User: A histidine flanked by nearby cysteines sits in a helix of my target, the glutaredoxin-like domain DUF836. What does an antibody Fv need in order to bind there?

Target: MIRLRLYTTLGCHLCERQESLLALLLQSDYNLEKIEISDDEALIERYGVRIPVLADEAGEELDRGFEPPRLAAWLAERHWLDEAAWQRLNAGESEPREEERKPSGPRPAGRRYLL

Starting Fv: VH: QVQLVQSGAEVKKPGASVKVSCKASGYNILFYATEWVRQAPRQGLEWMGEIYPLDGSTRLNQKFKDRVTMTRDTSTSTVYMELSSLRSEDTAVYYCARQDYTGYLDYWGQGTLVTVSS VL: DIVMTQTPLSLSVTPGQPASISCRSSQSLLFGGSFYLLYWYLHKPGQPPQLLIYEASNRASGVPDRFSGSGSGTDFTLKISRVEAEDVGVYYCMQSLQGRYTFGGGTKVEIK

Co-folded model of the target and the binder:
């Protein structure tokens, strides 16, 4: 099971872009824990000018993971990259995603959406 | 060199539809969202919506939701905006623009004048 | 929808003199507790809009240092320390909170 954390805030569309890229480029099922930073002064101090930030279980962080080549390289280093999906994306080819790889495990509770 | 080239000016009657194209060069359109912004005569800029060509998803201004369709053709590096049920108030210059990774609109097309007249 | 209100509607400025443009949003543009999603564009006749300032206070690449942005919360300002002839056009503020864009009504800057 691939386990990832995404430091984010509600309304972050770059964070949403990174989630879409993860769903396309990860080779297997994964669990993505989204961590809302706006409620925690320590998280704001550490991540506020950096979001979105992706982290693995070892705590290794990726800044700007919404840039497809950066994300692909980071996933490849971990042997998590769907190489065929990456080759199609990098060649400028787009296919409708017929089956998205979905996060597994329980969804975070208590999150408030901005309207 | 990043460039967005739009289709030419159009004259339409009320009730018709118009489809404006935006051809990108100098970058991979799958890596960036494309925004559509219009300006009616003597009016300000108005955001219409966006398309993310990677998955074809869109985010639309509620004002236009029922009348606008955004599509892409990745083989030609082109995005499209179609506005239906045209009214005279839809007379405007329509721009496509690339969204930078951080959210602002950095490269713009030259604009397409759409005139709706009876 | 976030409403962006610009003042003044127009400015007539003697070359070399300063100019100041105000933008007020209907709600805070603070994002992630850290920065403001507020942008300034210059729209010259016959050209597409040009980005001047991003995230309230950062100059875009190639923008002269006579342009500066400031502000916080709901109140933002674009200043031109010495207006030049090429600065003529309509200035717009824009917000991008929640991935939805709205523009201010514009401020026309002219040389007198």
């Amino acid at each position: 099971m691939i386990r990832l954390r995404l430091y984010t805030t509600l309304g972050c569309h770059l964070c949403e872009r990174q989630e879409s890229l993860l769903a396309l480029l990860l080779q297997s099922d994964y669990n993505l824990e989204k961590i809302e930073i706006s409620d925690d002064e320590a998280l704001i101090e550490r991540y506020g000018v950096r979001i979105p930030v992706l982290a693995d279980e070892a705590g290794e962080e990726l800044d700007r993971g919404f840039e497809p080549p950066r994300l692909a390289a980071w996933l490849a280093e971990r042997h998590w990259l769907d190489e065929a999906a990456w080759q199609r994306l990098n060649a400028g080819e787009s296919e409708p995603r017929e089956e998205e790889r979905k996060p597994s495990g329980p969804r975070p509770a208590g999150r408030r959406y901005l309207l | 060199q990043v460039q967005l080239v739009q289709s030419g000016a159009e004259v339409k009657k009320p009730g018709a539809s118009v489809k404006v194209s935006c051809k990108a060069s100098g970058y991979n359109i799958l890596f960036y969202a494309t925004e559509w912004v219009r300006q009616a005569p003597r009016q300000g800029l108005e955001w219409m919506g966006e398309i993310y060509p990677l998955d074809g998803s869109t985010r639309l201004n509620q004002k236009f939701k029922d009348r606008v369709t955004m599509t892409r053709d990745t083989s030609t590096s082109t995005v499209y905006m179609e506005l239906s049920s045209l009214r005279s108030e839809d007379t405007a210059v329509y721009y496509c623009a690339r969204q930078d990774y951080t959210g602002y609109l950095d490269y713009w097309g030259q604009g397409t004048l759409v005139t709706v007249s009876s | 929808d976030i409403v962006m209100t610009q003042t003044p509607l127009s400015l007539s400025v003697t070359p070399g003199q300063p100019a100041s443009i105000s933008c007020r949003s209907s709600q805070s543009l603070l994002f992630g507790g850290s920065f403001y999603l507020l942008y300034w564009y210059l729209h010259k006749p016959g050209q597409p809009p040009q980005l001047l300032i991003y995230e309230a206070s950062n100059r875009a690449s190639g923008v002269p240092d006579r342009f500066s942005g400031s502000g916080s919360g709901t109140d933002f300002t674009l200043k031109i320390s010495r207006v030049e002839a090429e600065d003529v056009g309509v200035y717009y503020c824009m917000q991008s909170l929640q991935g939805r864009y709205t523009f201010g009504g514009g401020t026309k800057v002219e040389i007198k």

Expert: Every structure and binding outcome here is computed, not measured. HC and LC mark the binder's heavy and light chains, each numbered sequentially. The starting Fv has no reliable placement on the target.

User: Would HC A33Y/Q99L, in CDR-H1 and CDR-H3, make it bind any differently?

Expert: Yes, more weakly, by prediction. The substitutions add an aromatic ring and remove a polar amide, but neither Fv docks convincingly, so contacts cannot explain the drop. The starting Fv remains the parent sequence.

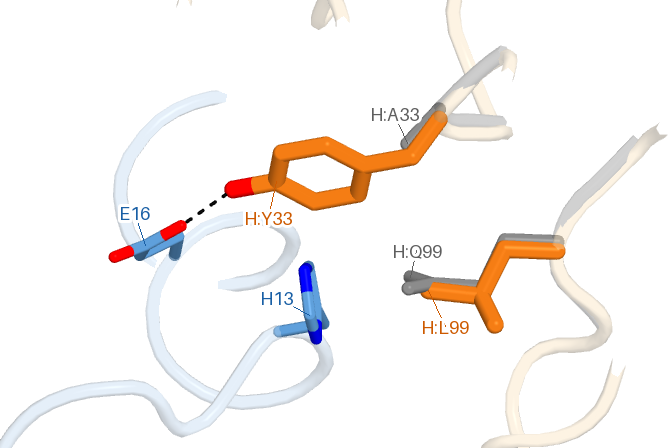
HC A33Y/Q99L near target His13 and Glu16, with the parent laid onto the variant's pose, old side chains gray, new ones orange and target residues blue. Only one of the repeated predictions is pictured each time, with dashes for its possible hydrogen bonds; the text counts only contacts that most of the models share.

User: Estimate whether HC D55V, in CDR-H2, improves, impairs or maintains binding.

Expert: It likely impairs it. A carboxylate gives way to a small hydrophobic branch, and the placement stays too uncertain to suggest a cause. The variant is dropped.

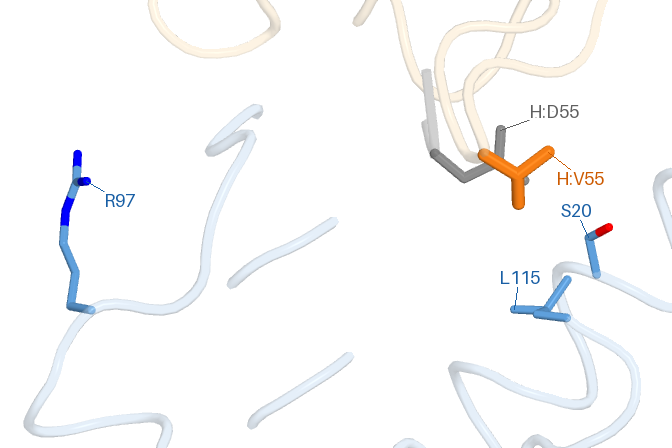
HC D55V with target Ser20, Arg97 and Leu115.

User: Is LC G32L, in CDR-L1, likely to hurt the interaction?

Expert: No, it should help. A credible pose emerges, with LC Leu32 resting against target Thr9 and Ile51. Glycine has no side chain to offer that patch, so leucine plausibly supplies a hydrophobic anchor. This becomes the parent sequence.

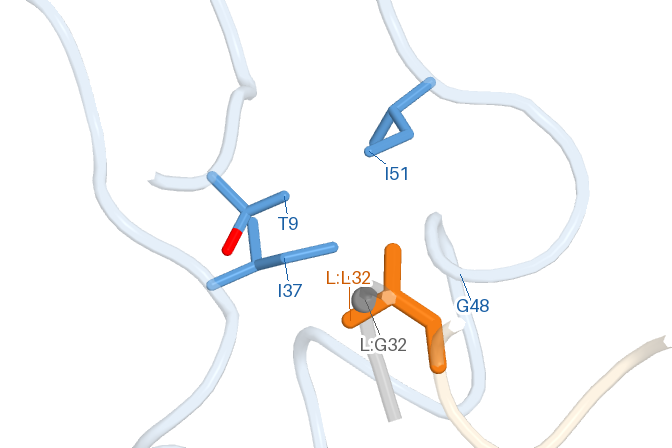
LC G32L with target Thr9, Ile37, Gly48 and Ile51.

User: Would the Fv bind better or worse after HC A33Y alone?

Expert: Worse, the prediction suggests. HC Ala33 only grazes target Arg17, and with tyrosine the pose becomes uncertain again. The ring may be hard to accommodate in this parent, which keeps its alanine.

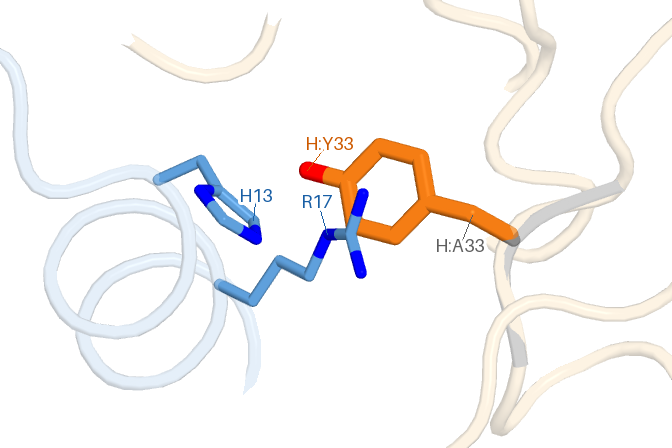
HC A33Y laid onto the parent's pose, with target His13 and Arg17.

User: Would LC S34G, in CDR-L1, change how it binds?

Expert: Yes, it is predicted to bind more strongly. LC Ser34 brushes target Gly48 and Val49, whereas glycine brushes only Val49. The Fv repositions, and HC Asp55 gains a hydrogen bond to target Ser20. Glycine's flexibility may let the loop settle more comfortably. The substitution is kept.

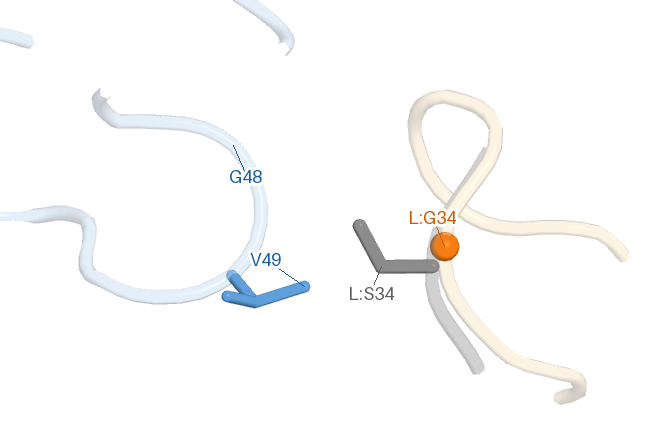
LC S34G with target Gly48 and Val49.

User: Does HC D55K improve, impair or maintain binding?

Expert: It likely impairs it greatly. The aspartate's hydrogen bond to target Ser20 is replaced by a lysine salt bridge with target Glu100, in a shifted pose. That pairing may come at the expense of the overall fit. The parent sequence stands.

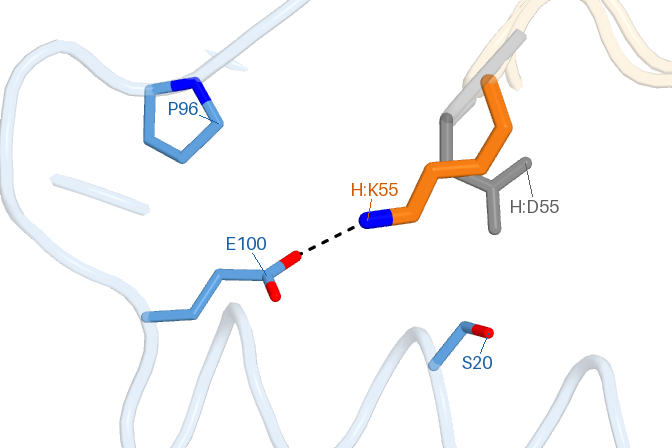
HC D55K with target Ser20, Pro96 and Glu100.

User: Is HC L54Y together with LC F31H likely to hurt?

Expert: Yes, it likely hurts badly. In the parent, HC Leu54 in CDR-H2 nestles among target Leu21, Leu24 and Leu89, while LC Phe31 in CDR-L1 lies against target Ile51 and Leu114. The variant has no dependable pose and is discarded. Both replacements bring polarity to greasy surfaces, and tyrosine adds bulk, but their effects cannot be separated.

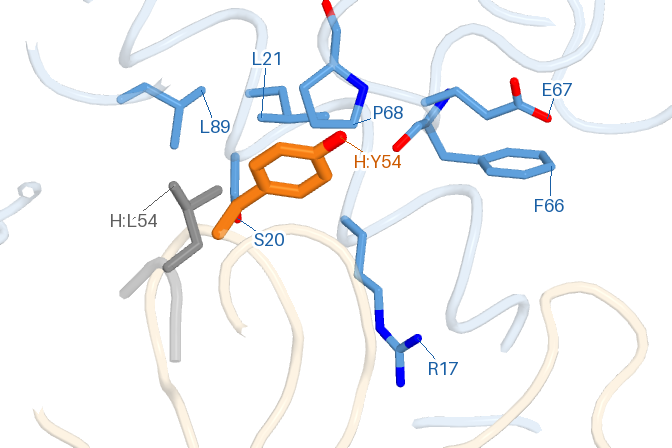
HC L54Y laid onto the parent's pose, with target residues including Arg17, Ser20, Leu21 and Leu89.

User: Would binding be better or worse after HC A33Q?

Expert: Far worse, as modelled. Alanine's light contact with target Arg17 gives way to an unresolved placement. As with tyrosine, extra size may be awkward among the present neighbours, so alanine stays.

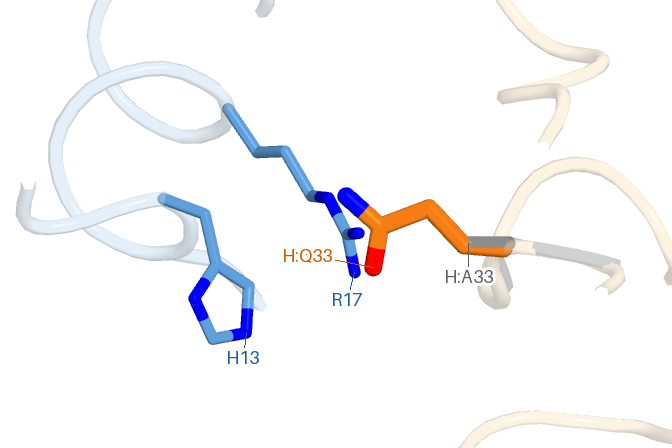
HC A33Q laid onto the parent's pose, with target His13 and Arg17.

User: Would HC Y52F, in CDR-H2, bind any differently from the parent sequence?

Expert: Yes, weaker binding is expected. Either ring lies against target Arg17, so the contacts do not reveal why the hydroxyl matters. Tyrosine is retained.

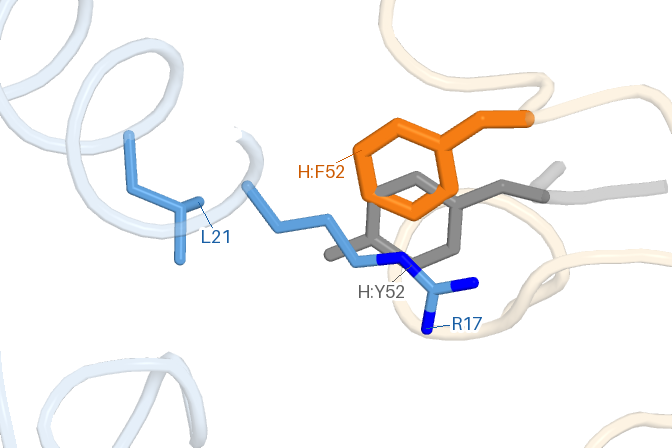
HC Y52F with target Arg17 and Leu21.

User: Estimate the effect of HC A33Y/G103D, spanning CDR-H1 and CDR-H3.

Expert: It likely improves binding. Where alanine skimmed target Arg17, HC Tyr33 packs against target His13 and Arg17 and hydrogen-bonds to Glu16. HC Asp103 hydrogen-bonds to target His13, where glycine made no lasting contact.

The pose moves too. HC Glu50 trades its salt bridge with target Arg17 for packing and a hydrogen bond with His13. HC Phe31 leaves target Pro69 and Trp86 and gains a backbone hydrogen bond to Arg17.

Since tyrosine fared poorly in earlier parents, it probably depends on its surroundings, though no variant isolates the aspartate's share. Both substitutions are carried forward.

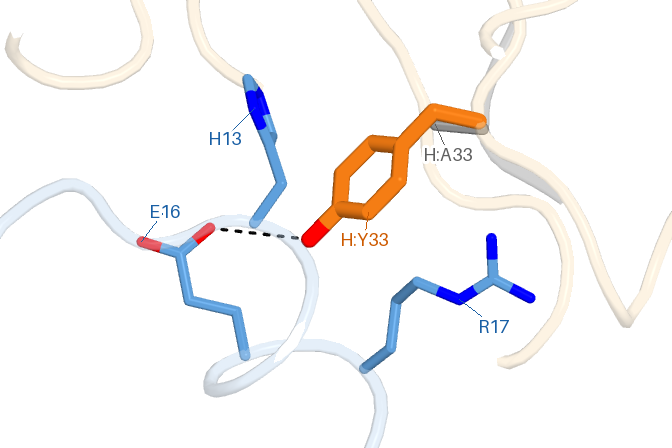
HC A33Y with target His13, Glu16 and Arg17, the parent laid onto the variant's pose.

User: Is HC Q99E likely to hurt the interaction?

Expert: Yes, it likely hurts severely. HC Gln99 packs against target His13 and hydrogen-bonds to it, while glutamate instead forms a salt bridge with target Arg17. The neutral amide can both donate and accept hydrogen bonds, which may suit a site already served by acidic HC Glu50 and Asp103. Glutamine stays.

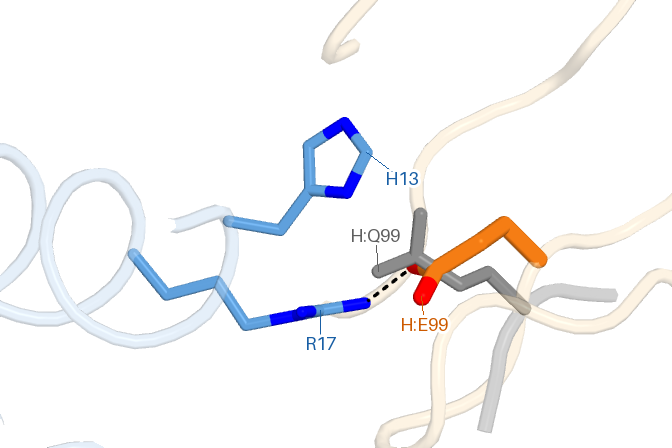
HC Q99E with target His13 and Arg17.

User: Better or worse after HC Y101F, in CDR-H3?

Expert: Worse, by prediction. HC Tyr101 contacts target Leu14, Arg17 and Phe66 and hydrogen-bonds to Arg17. Phenylalanine keeps only the packing with Leu14 and Arg17. As the pose shifts, HC Asn28 and Leu30 lose their hold on target Leu89, and HC Tyr33 comes off Arg17. The hydroxyl may help position the loop, and the parent keeps it.

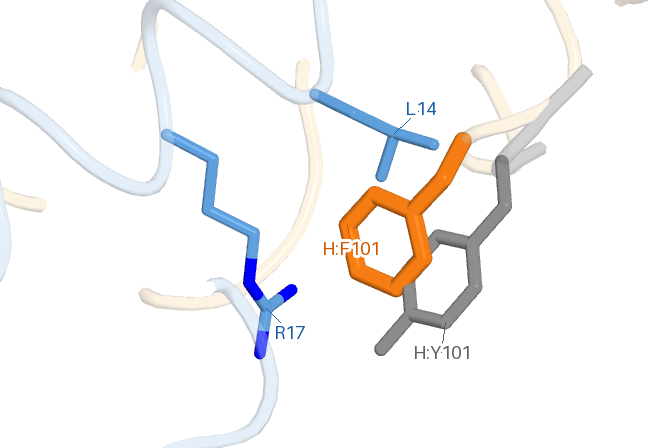
HC Y101F with target Leu14 and Arg17, the parent laid onto the variant's pose.

User: Would HC D55V make any difference to the current parent sequence?

Expert: Yes, stronger binding is predicted, and it is adopted. Valine gives up the hydrogen bond to target Ser20 and only just reaches that residue. The Fv moves, and LC Glu55 gains a salt bridge with target Arg111, while HC Asn28 leaves target Gly92 and HC Phe31 loses its backbone bond to Arg17. The same substitution set back the starting Fv, so the benefit probably reflects this particular repositioning.

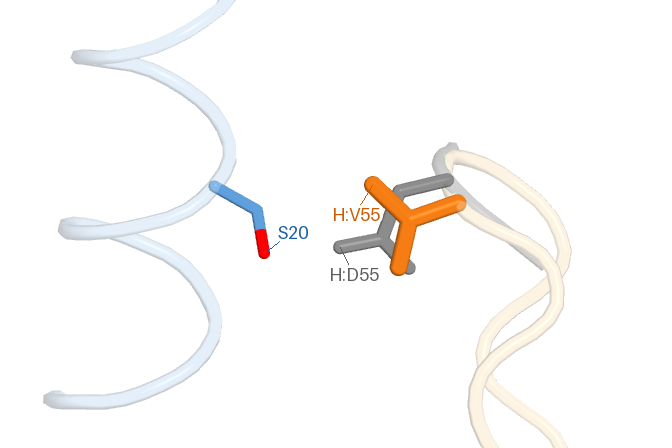
HC D55V with target Ser20.

User: Does LC Y101F, in CDR-L3, improve, impair or maintain binding?

Expert: It likely maintains it. Both rings sit against target His13, suggesting that this hydroxyl is dispensable, although the pose changes and HC Tyr52 loses its packing with target Ser20. The parent sequence is unchanged.

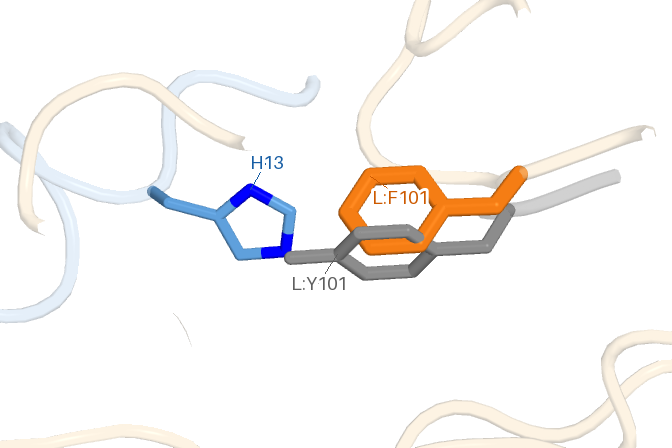
LC Y101F with target His13.

User: Is HC I29F, in CDR-H1, likely to hurt?

Expert: No, it should help, and it is kept. Neither side chain consistently touches the target. However, HC Phe31 regains its backbone bond to target Arg17 and meets Leu21, and HC Leu54 picks up target Leu89 as HC Leu30 releases it. The larger ring may act indirectly by reshaping the loop.

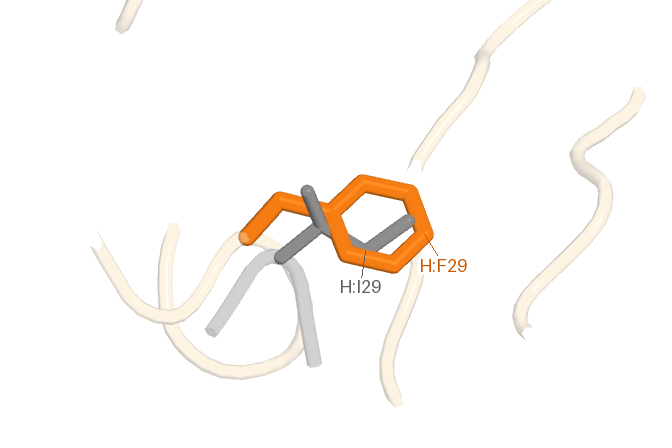
HC I29F, with no target residue close enough to draw.

User: Which design comes out best overall?

Expert: The Fv carrying HC I29F/A33Y/D55V/G103D and LC G32L/S34G. It has a confidently modelled interface and is predicted to bind far better than the start.

Its sequence: VH: QVQLVQSGAEVKKPGASVKVSCKASGYNFLFYYTEWVRQAPRQGLEWMGEIYPLVGSTRLNQKFKDRVTMTRDTSTSTVYMELSSLRSEDTAVYYCARQDYTDYLDYWGQGTLVTVSS VL: DIVMTQTPLSLSVTPGQPASISCRSSQSLLFLGGFYLLYWYLHKPGQPPQLLIYEASNRASGVPDRFSGSGSGTDFTLKISRVEAEDVGVYYCMQSLQGRYTFGGGTKVEIK

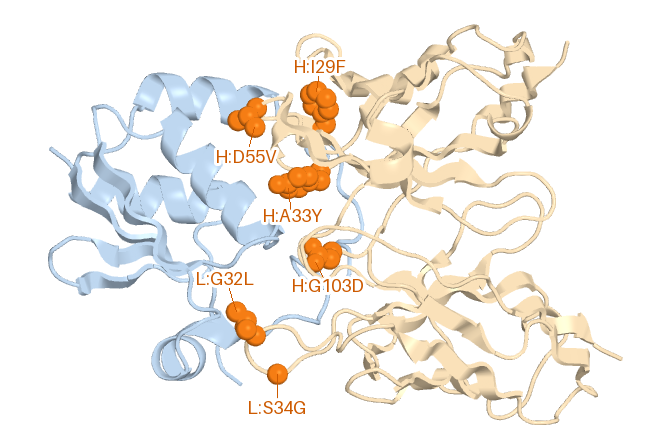
The final complex, with the target pale blue, the binder pale orange and side chains that differ from the start as orange spheres.

User: What does this target want from a binder?

Expert: The predictions favor rings and hydrogen-bonding groups around target His13, Glu16 and Arg17. HC Tyr33 spans that cluster, and HC Gln99 links His13 and Arg17. HC Glu50 and Asp103 hydrogen-bond to His13, while salt bridges join HC Arg59 to target Glu16 and HC Asp103 to target Arg111. Tyrosine is preferred at HC 52 and 101, beside Arg17, whereas phenylalanine serves about as well at LC 101.

Around this polar centre they favor hydrophobic side chains: HC Phe31 and Leu54 against target Leu21 and Leu89, and LC Phe31 and Leu32 over target Thr9 and the nearby isoleucines. Glycine at LC 34, phenylalanine at HC 29 and, once the pose is established, valine at HC 55 appear to help indirectly.

They disfavor glutamate at HC 99 and lysine at HC 55 despite the new salt bridges, making HC 54 and LC 31 more polar together, and enlarging HC 33 without accompanying changes that accommodate it.